Client: My target is a HEPN domain-containing protein from Rhodothermales, and the site is a helical surface rich in acidic side chains. The binder is a nanobody.

Target sequence: MSETSKSGEDPTEALLQKANQALDDASYLLEDDRVEAAMNRAYYAAFHAARAALLTEGEEPTSHAGILSRFSYHFVRTGRISEEVGKVLARAETDRNRADYDAFSVFEIQAAEDLVGDVSQFIEAVGQVIKNHRE

Starting nanobody: QVQLQESGGGLVQPGGSLRLSCAASGSISSFLSAGWYRQDPGKGRELVALIFKSGSKKYAGSVKGRFTISRDNAKNTVYLEMSSLKPEDTAVYYCNAVERSRGTGYQSFWGQGTQVTVSS

A model of the two together, with the target as the first chain:
Amino acid sequence: MSETSKSGEDPTEALLQKANQALDDASYLLEDDRVEAAMNRAYYAAFHAARAALLTEGEEPTSHAGILSRFSYHFVRTGRISEEVGKVLARAETDRNRADYDAFSVFEIQAAEDLVGDVSQFIEAVGQVIKNHRE
Amino acid sequence: QVQLQESGGGLVQPGGSLRLSCAASGSISSFLSAGWYRQDPGKGRELVALIFKSGSKKYAGSVKGRFTISRDNAKNTVYLEMSSLKPEDTAVYYCNAVERSRGTGYQSFWGQGTQVTVSS
């Protein structure tokens, strides 16, 4: 059926929109003191932004480890995204694994606010990469 | 729509100090983050310093201990105090702020840049 096969959306923009929406959710959750939920949405935002950037290089890794590795290769090691900004992606995976593994993990609101700030800068850097690719 | 205006750049000798200011047209207390990037000729923009909504701060390794970021929420201004300046600090410095944008996630704002030149 032609309707089921039509390509009406730009996948890079769709992923970036998912990242932006997730970060917006994280900010609202944090204002409501929903610390763990906010951190989870921030991690989601970072990984979708990374996937959006990787699409500009024609890559679609299917695992978090693959996303981390290929993002570092294309953007961090090349200096297209600074190491300090890119570190959030590796930290997001580490923190997510710790939260999943350690049922008694407690996250401070300060750490969650810092994470949201770090992810906002990561999405900004990815946006610059996507904009430069399309120029 | 937030506008950012940098000031305080200029020519300074090595070892000198400068204070950069970034005045925002709206409230800065709601920013997810604000900070400073710099750009060398022929390179992309490099993070210098960030201040988060929480008040926490992050610095590039090359400036840690020499630069201090701060903000004044009443004046809607973000500052970068630069000391012990070196020739490699020569760059255009850009203020950046990110805030939540309704319906689409976030919105980023950049200033026009201010030149800092460190030379004898």

Consultant: The structures and binding effects discussed here are all predictions, not measurements. Residues are numbered sequentially along each chain, without an antibody numbering scheme.

Client: Start with S33Y+R100Y. Binder Ser33 in CDR1 hydrogen-bonds to target Ser120 and Gln121. Binder Arg100 in CDR3 lies against target Asp24, Ser27 and Tyr28 and forms a salt bridge with Glu31. Is the pair beneficial, detrimental or neutral?

Consultant: Strongly detrimental in the prediction, so the starting design stays. No reliable binding pose emerges. Tyrosine may be too bulky for the serine's place, but this design alone cannot separate the two edits.

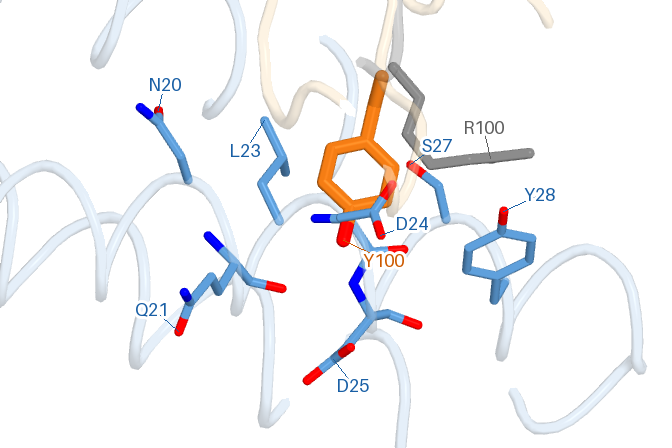
R100Y overlaid on the earlier pose, with the old side chain gray, the new one orange, and target residues including Asp24, Ser27 and Tyr28 blue. Only one of the repeated predictions is pictured each time, with dashes for its possible hydrogen bonds; the text counts only contacts that most of the models share.

Client: Consider R100Y alone, giving up that salt bridge to target Glu31. Does it raise, lower or preserve binding?

Consultant: It preserves predicted binding and is not adopted. The tyrosine rests against target Asp24 and Ser27 and hydrogen-bonds to Asp24, perhaps making up for the bridge. That points to S33Y as the trouble before.

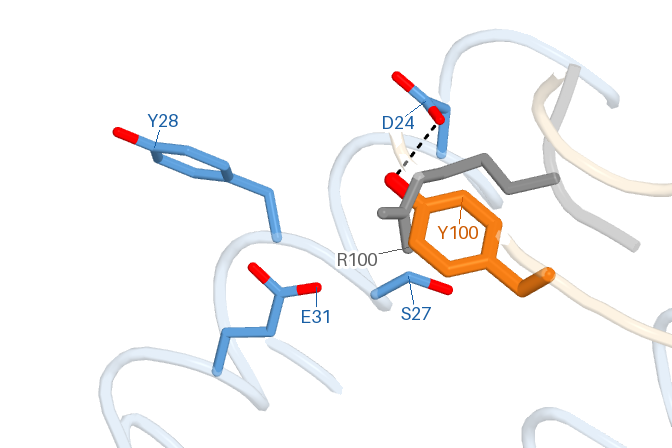
R100Y beside target Asp24, Ser27, Tyr28 and Glu31.

Client: Binder Ser108 in CDR3 hydrogen-bonds to target Glu124. Is it true, as my colleague thinks, that S108Y binds more poorly than the best design so far?

Consultant: Yes, it is predicted to bind far more poorly. The nanobody cannot be placed with confidence. Tyrosine keeps a hydroxyl, but probably holds it too far out to replace the serine's bond.

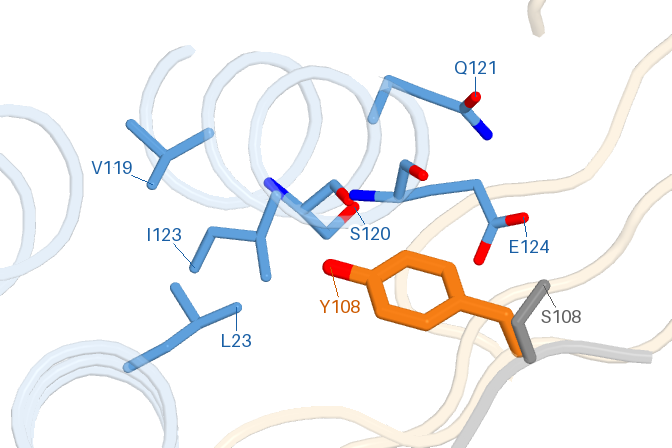
S108Y overlaid on the earlier pose, near target Ser120, Gln121 and Glu124.

Client: Binder Phe52 in CDR2 sits against target Gly117 and Asp118. Tell me what F52L does to affinity.

Consultant: It leaves predicted affinity about unchanged, so phenylalanine stays. Leucine covers the same target residues plus Asp114, suggesting that this contact needs no aromatic ring.

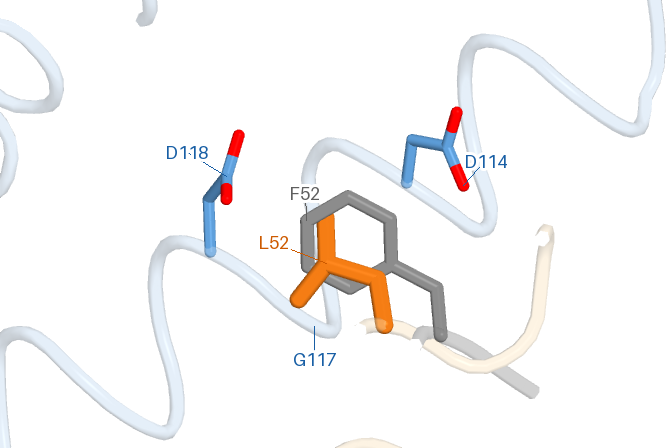
F52L beside target Asp114, Gly117 and Asp118.

Client: S33D replaces the binder serine bonded to target Ser120 and Gln121. Which way does binding move, if at all?

Consultant: Sharply downward in the prediction, with no dependable pose. Aspartate is fairly small, so the likely cost is burying a negative charge against an already acidic surface.

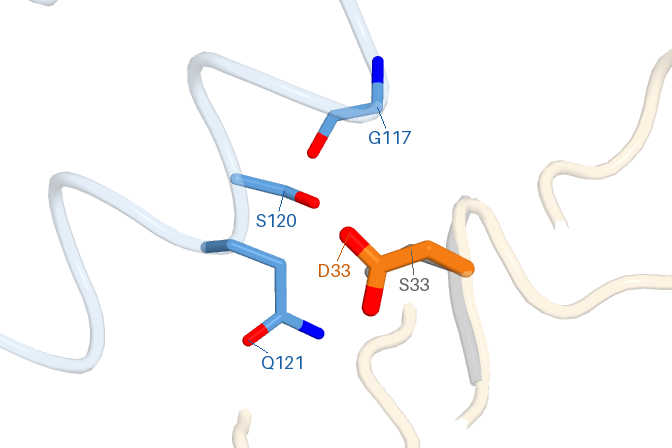
S33D overlaid on the earlier pose, near target Gly117, Ser120 and Gln121.

Client: Binder Ser56 in CDR2 hydrogen-bonds to target Asp114. Choose a label for S56G: beneficial, detrimental or neutral.

Consultant: Detrimental, by a large computed margin. The complex has no convincing arrangement. Glycine removes the bonding hydroxyl and may also loosen the loop.

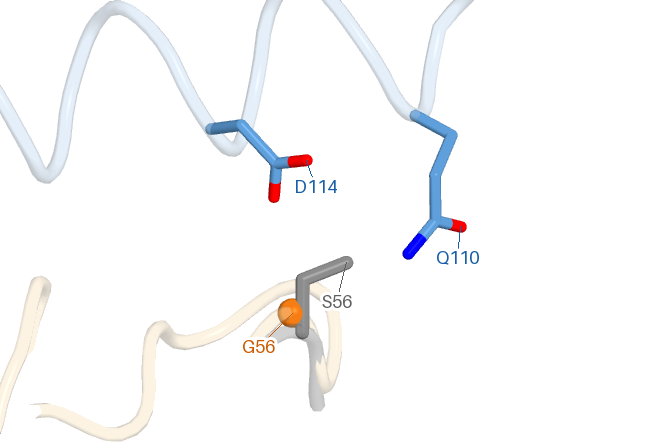
S56G overlaid on the earlier pose, near target Gln110 and Asp114.

Client: Consider L32P, in CDR1, where the binder's leucine touches target Ser120. Does it raise, lower or preserve binding?

Consultant: It lowers predicted binding greatly and leaves the pose uncertain. Proline restricts the backbone and lacks an amide hydrogen, so it may distort the loop carrying binder Ser33.

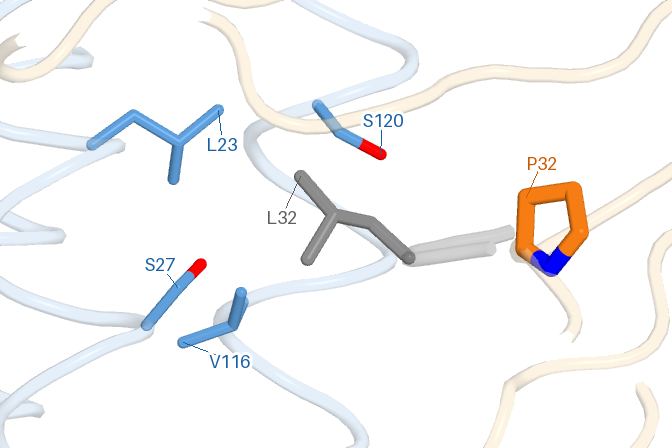
L32P overlaid on the earlier pose, near target Val116 and Ser120.

Client: Binder Lys58 in CDR2 forms a salt bridge with target Asp118, close to the target's positive Arg91, while binder Arg100 pairs with target Glu31. My colleague expects K58R+R100Y to bind more poorly. Do you agree?

Consultant: No, it is predicted to bind more strongly and becomes the best design so far. Binder Arg58 keeps the bridge and also reaches target Glu84, though Arg91 remains close. Binder Tyr100 again bonds to target Asp24. Elsewhere, binder Tyr106 gains hydrogen bonds to target Leu23 and Ser27, while binder Ser33 loses its bond to target Ser120.

Since R100Y alone is neutral, arginine's longer reach and broad charged group may supply the gain, but it could require both edits. Both carry forward.

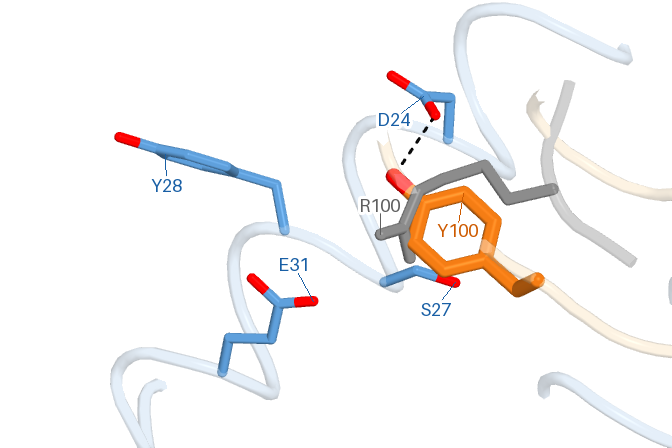
R100Y in the paired design, beside target Asp24, Ser27, Tyr28 and Glu31.

Client: Binder Lys53 in CDR2 only grazes target Glu113. What does K53G do to affinity?

Consultant: It lowers predicted affinity severely. The nanobody adopts a different pose, with its Gly53 backbone bonded to target Asp24. So faint an original contact hardly explains this; added flexibility or lost positive charge might.

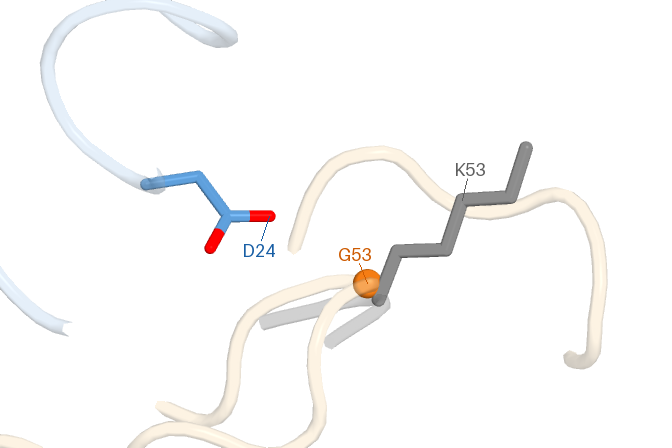
K53G near target Asp24, with the old binder overlaid on the new pose.

Client: Binder Leu32 now lies against target Val116 and Gly117. For L32M, give the direction of any change.

Consultant: There is no clear change in computed binding, and leucine stays. Methionine touches the same target residues, as seems reasonable for a flexible hydrophobic side chain of similar size.

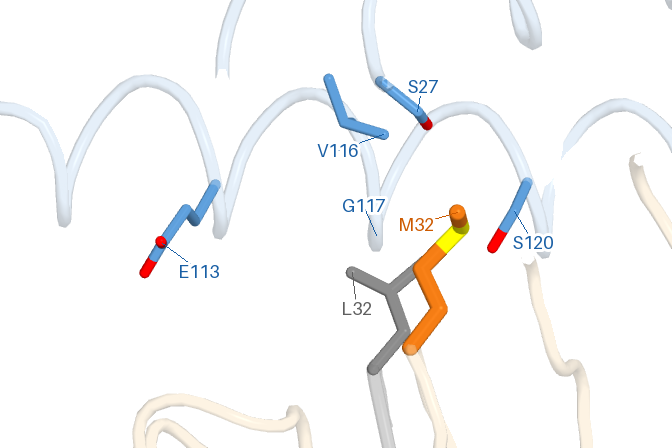
L32M beside target Val116, Gly117 and Ser120.

Client: R58D replaces the binder arginine that touches target Glu84 and pairs with Asp118. Beneficial, detrimental or neutral?

Consultant: Heavily detrimental, as modelled, with no trustworthy pose. Aspartate might suit target Arg91, but it would face two target acids, and that repulsion plus the lost bridge probably dominates.

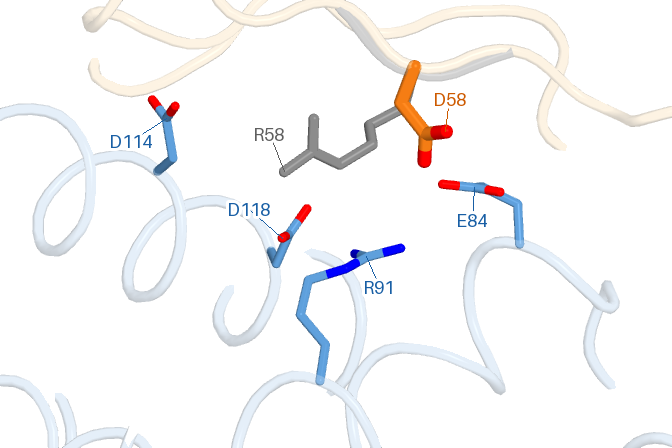
R58D overlaid on the earlier pose, near target Glu84, Arg91 and Asp118.

Client: Consider Y100K. The binder's tyrosine bonds to target Asp24 and touches Ser27. Is binding raised, lowered or preserved?

Consultant: Predicted binding is much lower, and no settled pose appears. The contacts do not explain it: lysine looks suited to the nearby acids, and arginine, also positive, is tolerated here in the starting design.

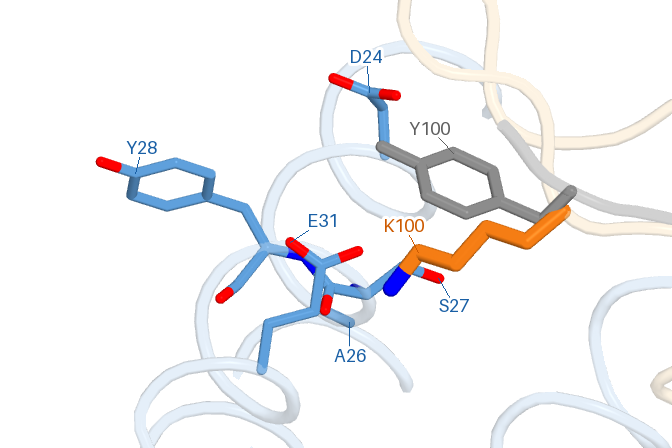
Y100K overlaid on the earlier pose, near target Asp24, Ser27 and Glu31.

Client: My colleague thinks L32F, changing the binder leucine against target Val116 and Gly117, weakens binding. Is that true?

Consultant: Yes, the prediction agrees, by a wide margin. The binder finds no secure placement. With leucine and methionine both accepted, the rigid ring is probably too bulky for this spot.

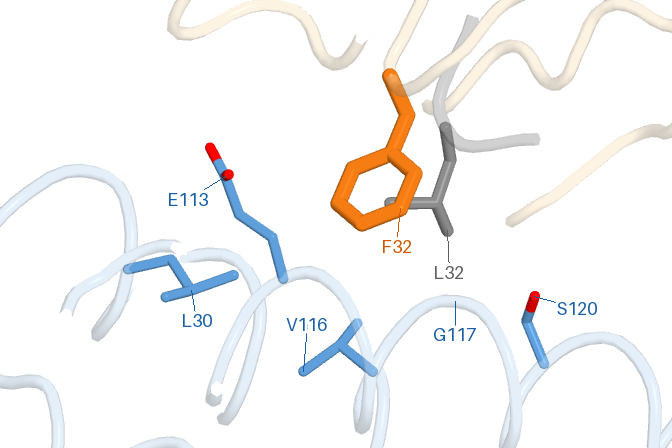
L32F with target Glu113, Val116, Gly117 and Ser120.

Client: Binder Phe52 now contacts target Asp114, Gly117 and Asp118. Tell me what F52L does to affinity on top of K58R+R100Y.

Consultant: It raises predicted affinity and is carried forward. Leucine touches the same residues, but contacts shift elsewhere. Binder Ser33 regains its bond to target Ser120 and binder Arg45 meets target Gln128, while binder Tyr100 loses its bond to target Asp24. The smaller side chain may let the interface settle differently. The same edit is neutral in the starting design, so its value seems to depend on the surrounding sequence.

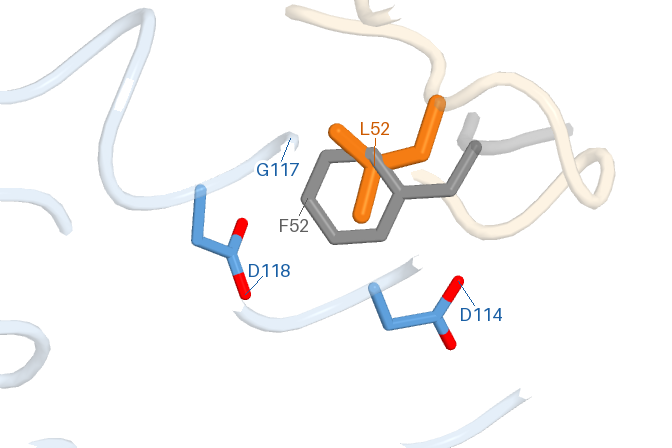
F52L with target Asp114, Gly117 and Asp118.

Client: Binder Arg102 in CDR3 forms salt bridges with target Glu31 and Asp32, and lies against Tyr28, bonding to its backbone. Which way does R102Y move binding, if at all?

Consultant: Steeply downward, as computed. Tyrosine retains only the contact with target Tyr28. A neutral ring cannot replace the salt bridges, which likely anchor this loop.

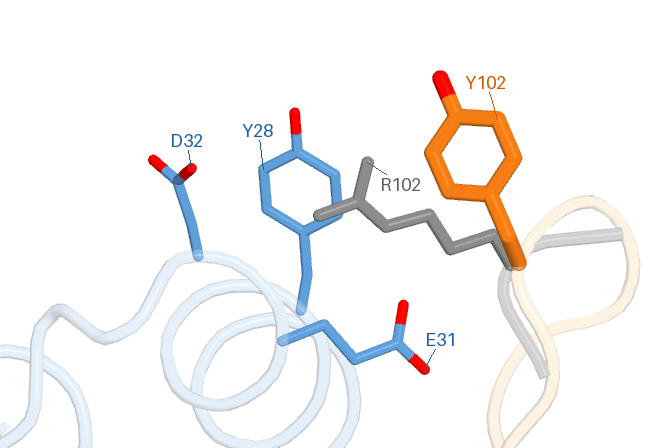
R102Y beside target Tyr28, Glu31 and Asp32.

Client: Binder Tyr106 in CDR3 touches target Asn20, Leu23 and Ser120, and hydrogen-bonds to Glu124 and, through its own backbone, to Asp24. Which label fits Y106V?

Consultant: Beneficial in the prediction, so it joins the best design so far. Valine nestles against target Leu23 and Asp24 and keeps the backbone bond. Target Glu124 loses the tyrosine but gains a bond from binder Asn96. A compact hydrophobic group may simply fit this helix better.

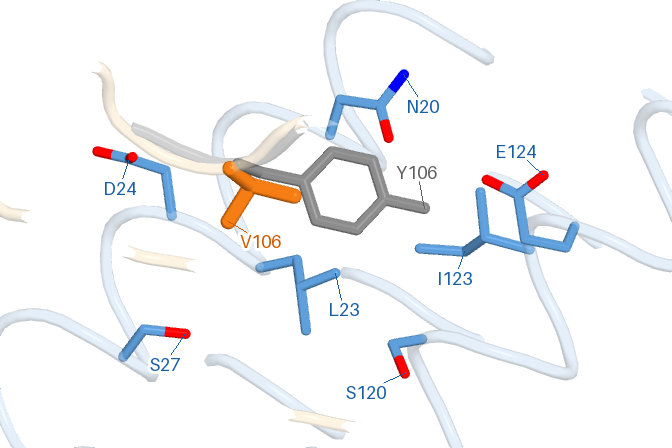
Y106V among target Leu23, Asp24, Ser120 and Glu124.

Client: Consider Y100G, removing the binder ring that now rests on target Ser27, Tyr28 and Glu31. Does it raise, lower or preserve binding?

Consultant: It roughly preserves modelled binding, and tyrosine stays. Glycine just brushes target Asp24 and Ser27. Other contacts trade off: binder Ser56 gains a bond to target Gln110, while binder Asn96 loses its bond to target Glu124. The ring appears dispensable.

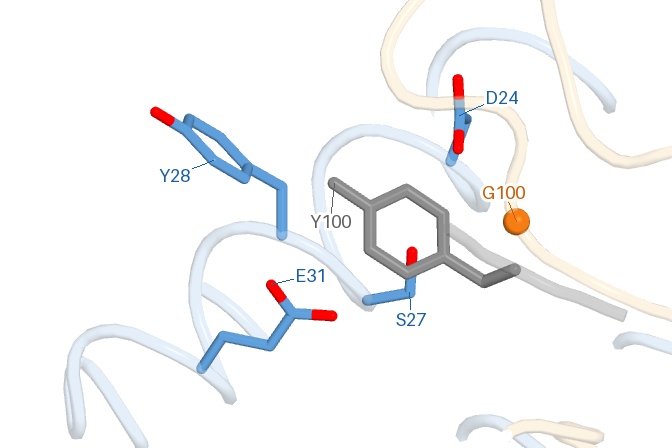
Y100G beside target Asp24, Ser27, Tyr28 and Glu31.

Client: V106W replaces the binder valine against target Leu23 and Asp24. My colleague expects poorer binding. What is your opinion?

Consultant: Your colleague matches the prediction: binding is weaker, so valine stays. Tryptophan keeps the backbone bond and touches target Leu23 and Ser120. However, binder Asn96 and Val98 lose contacts with target Glu124, and binder Tyr37 loses its bond to the backbone of target Gln121. Bulk may push these neighbours away, which also fits valine's advantage over tyrosine.

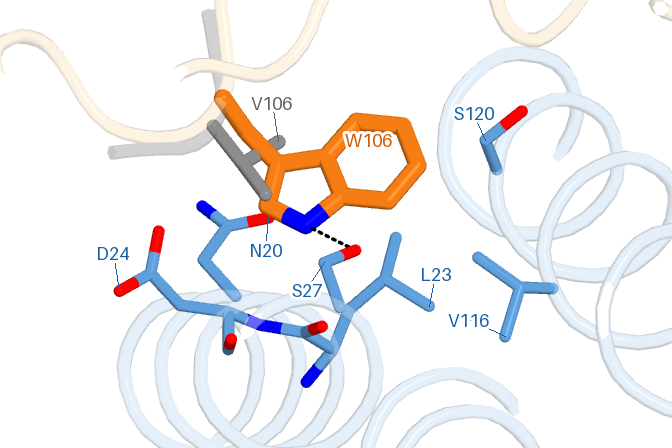
V106W among target Leu23, Asp24 and Ser120.

Client: Which design comes out best overall?

Consultant: The one carrying F52L+K58R+R100Y+Y106V. It is predicted to bind far better than the start, with a confidently modelled interface.

Final nanobody: QVQLQESGGGLVQPGGSLRLSCAASGSISSFLSAGWYRQDPGKGRELVALILKSGSKRYAGSVKGRFTISRDNAKNTVYLEMSSLKPEDTAVYYCNAVEYSRGTGVQSFWGQGTQVTVSS

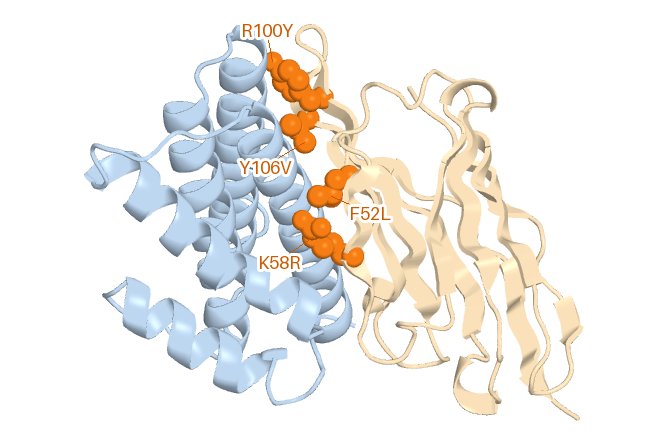
The whole final complex, with the target pale blue, the binder pale orange, and the side chains changed by F52L+K58R+R100Y+Y106V as orange spheres.

Client: So what does this target want from a binder?

Consultant: The predictions favor positive side chains facing particular acids: binder Arg58 at target Asp118 and Glu84, and binder Arg102 at target Glu31 and Asp32. They also favor small hydrogen-bonding groups, with binder Ser33 at target Ser120 and Gln121, binder Ser56 at target Asp114, and binder Ser108 at target Glu124. Binder Tyr37, Asn96 and Trp110 add to that network, though no edit tests them.

Against the helices, they favor modest hydrophobic side chains on the binder: leucine or methionine at 32, leucine at 52 alongside the other edits, and valine at 106. Binder position 100 accepts arginine, tyrosine or glycine in the designs where each appears, but not lysine.

The binder changes they disfavor are aromatic rings at 32, 33, 102, 106 or 108, aspartate at 33 or 58, proline at 32, and glycine at 53 or 56.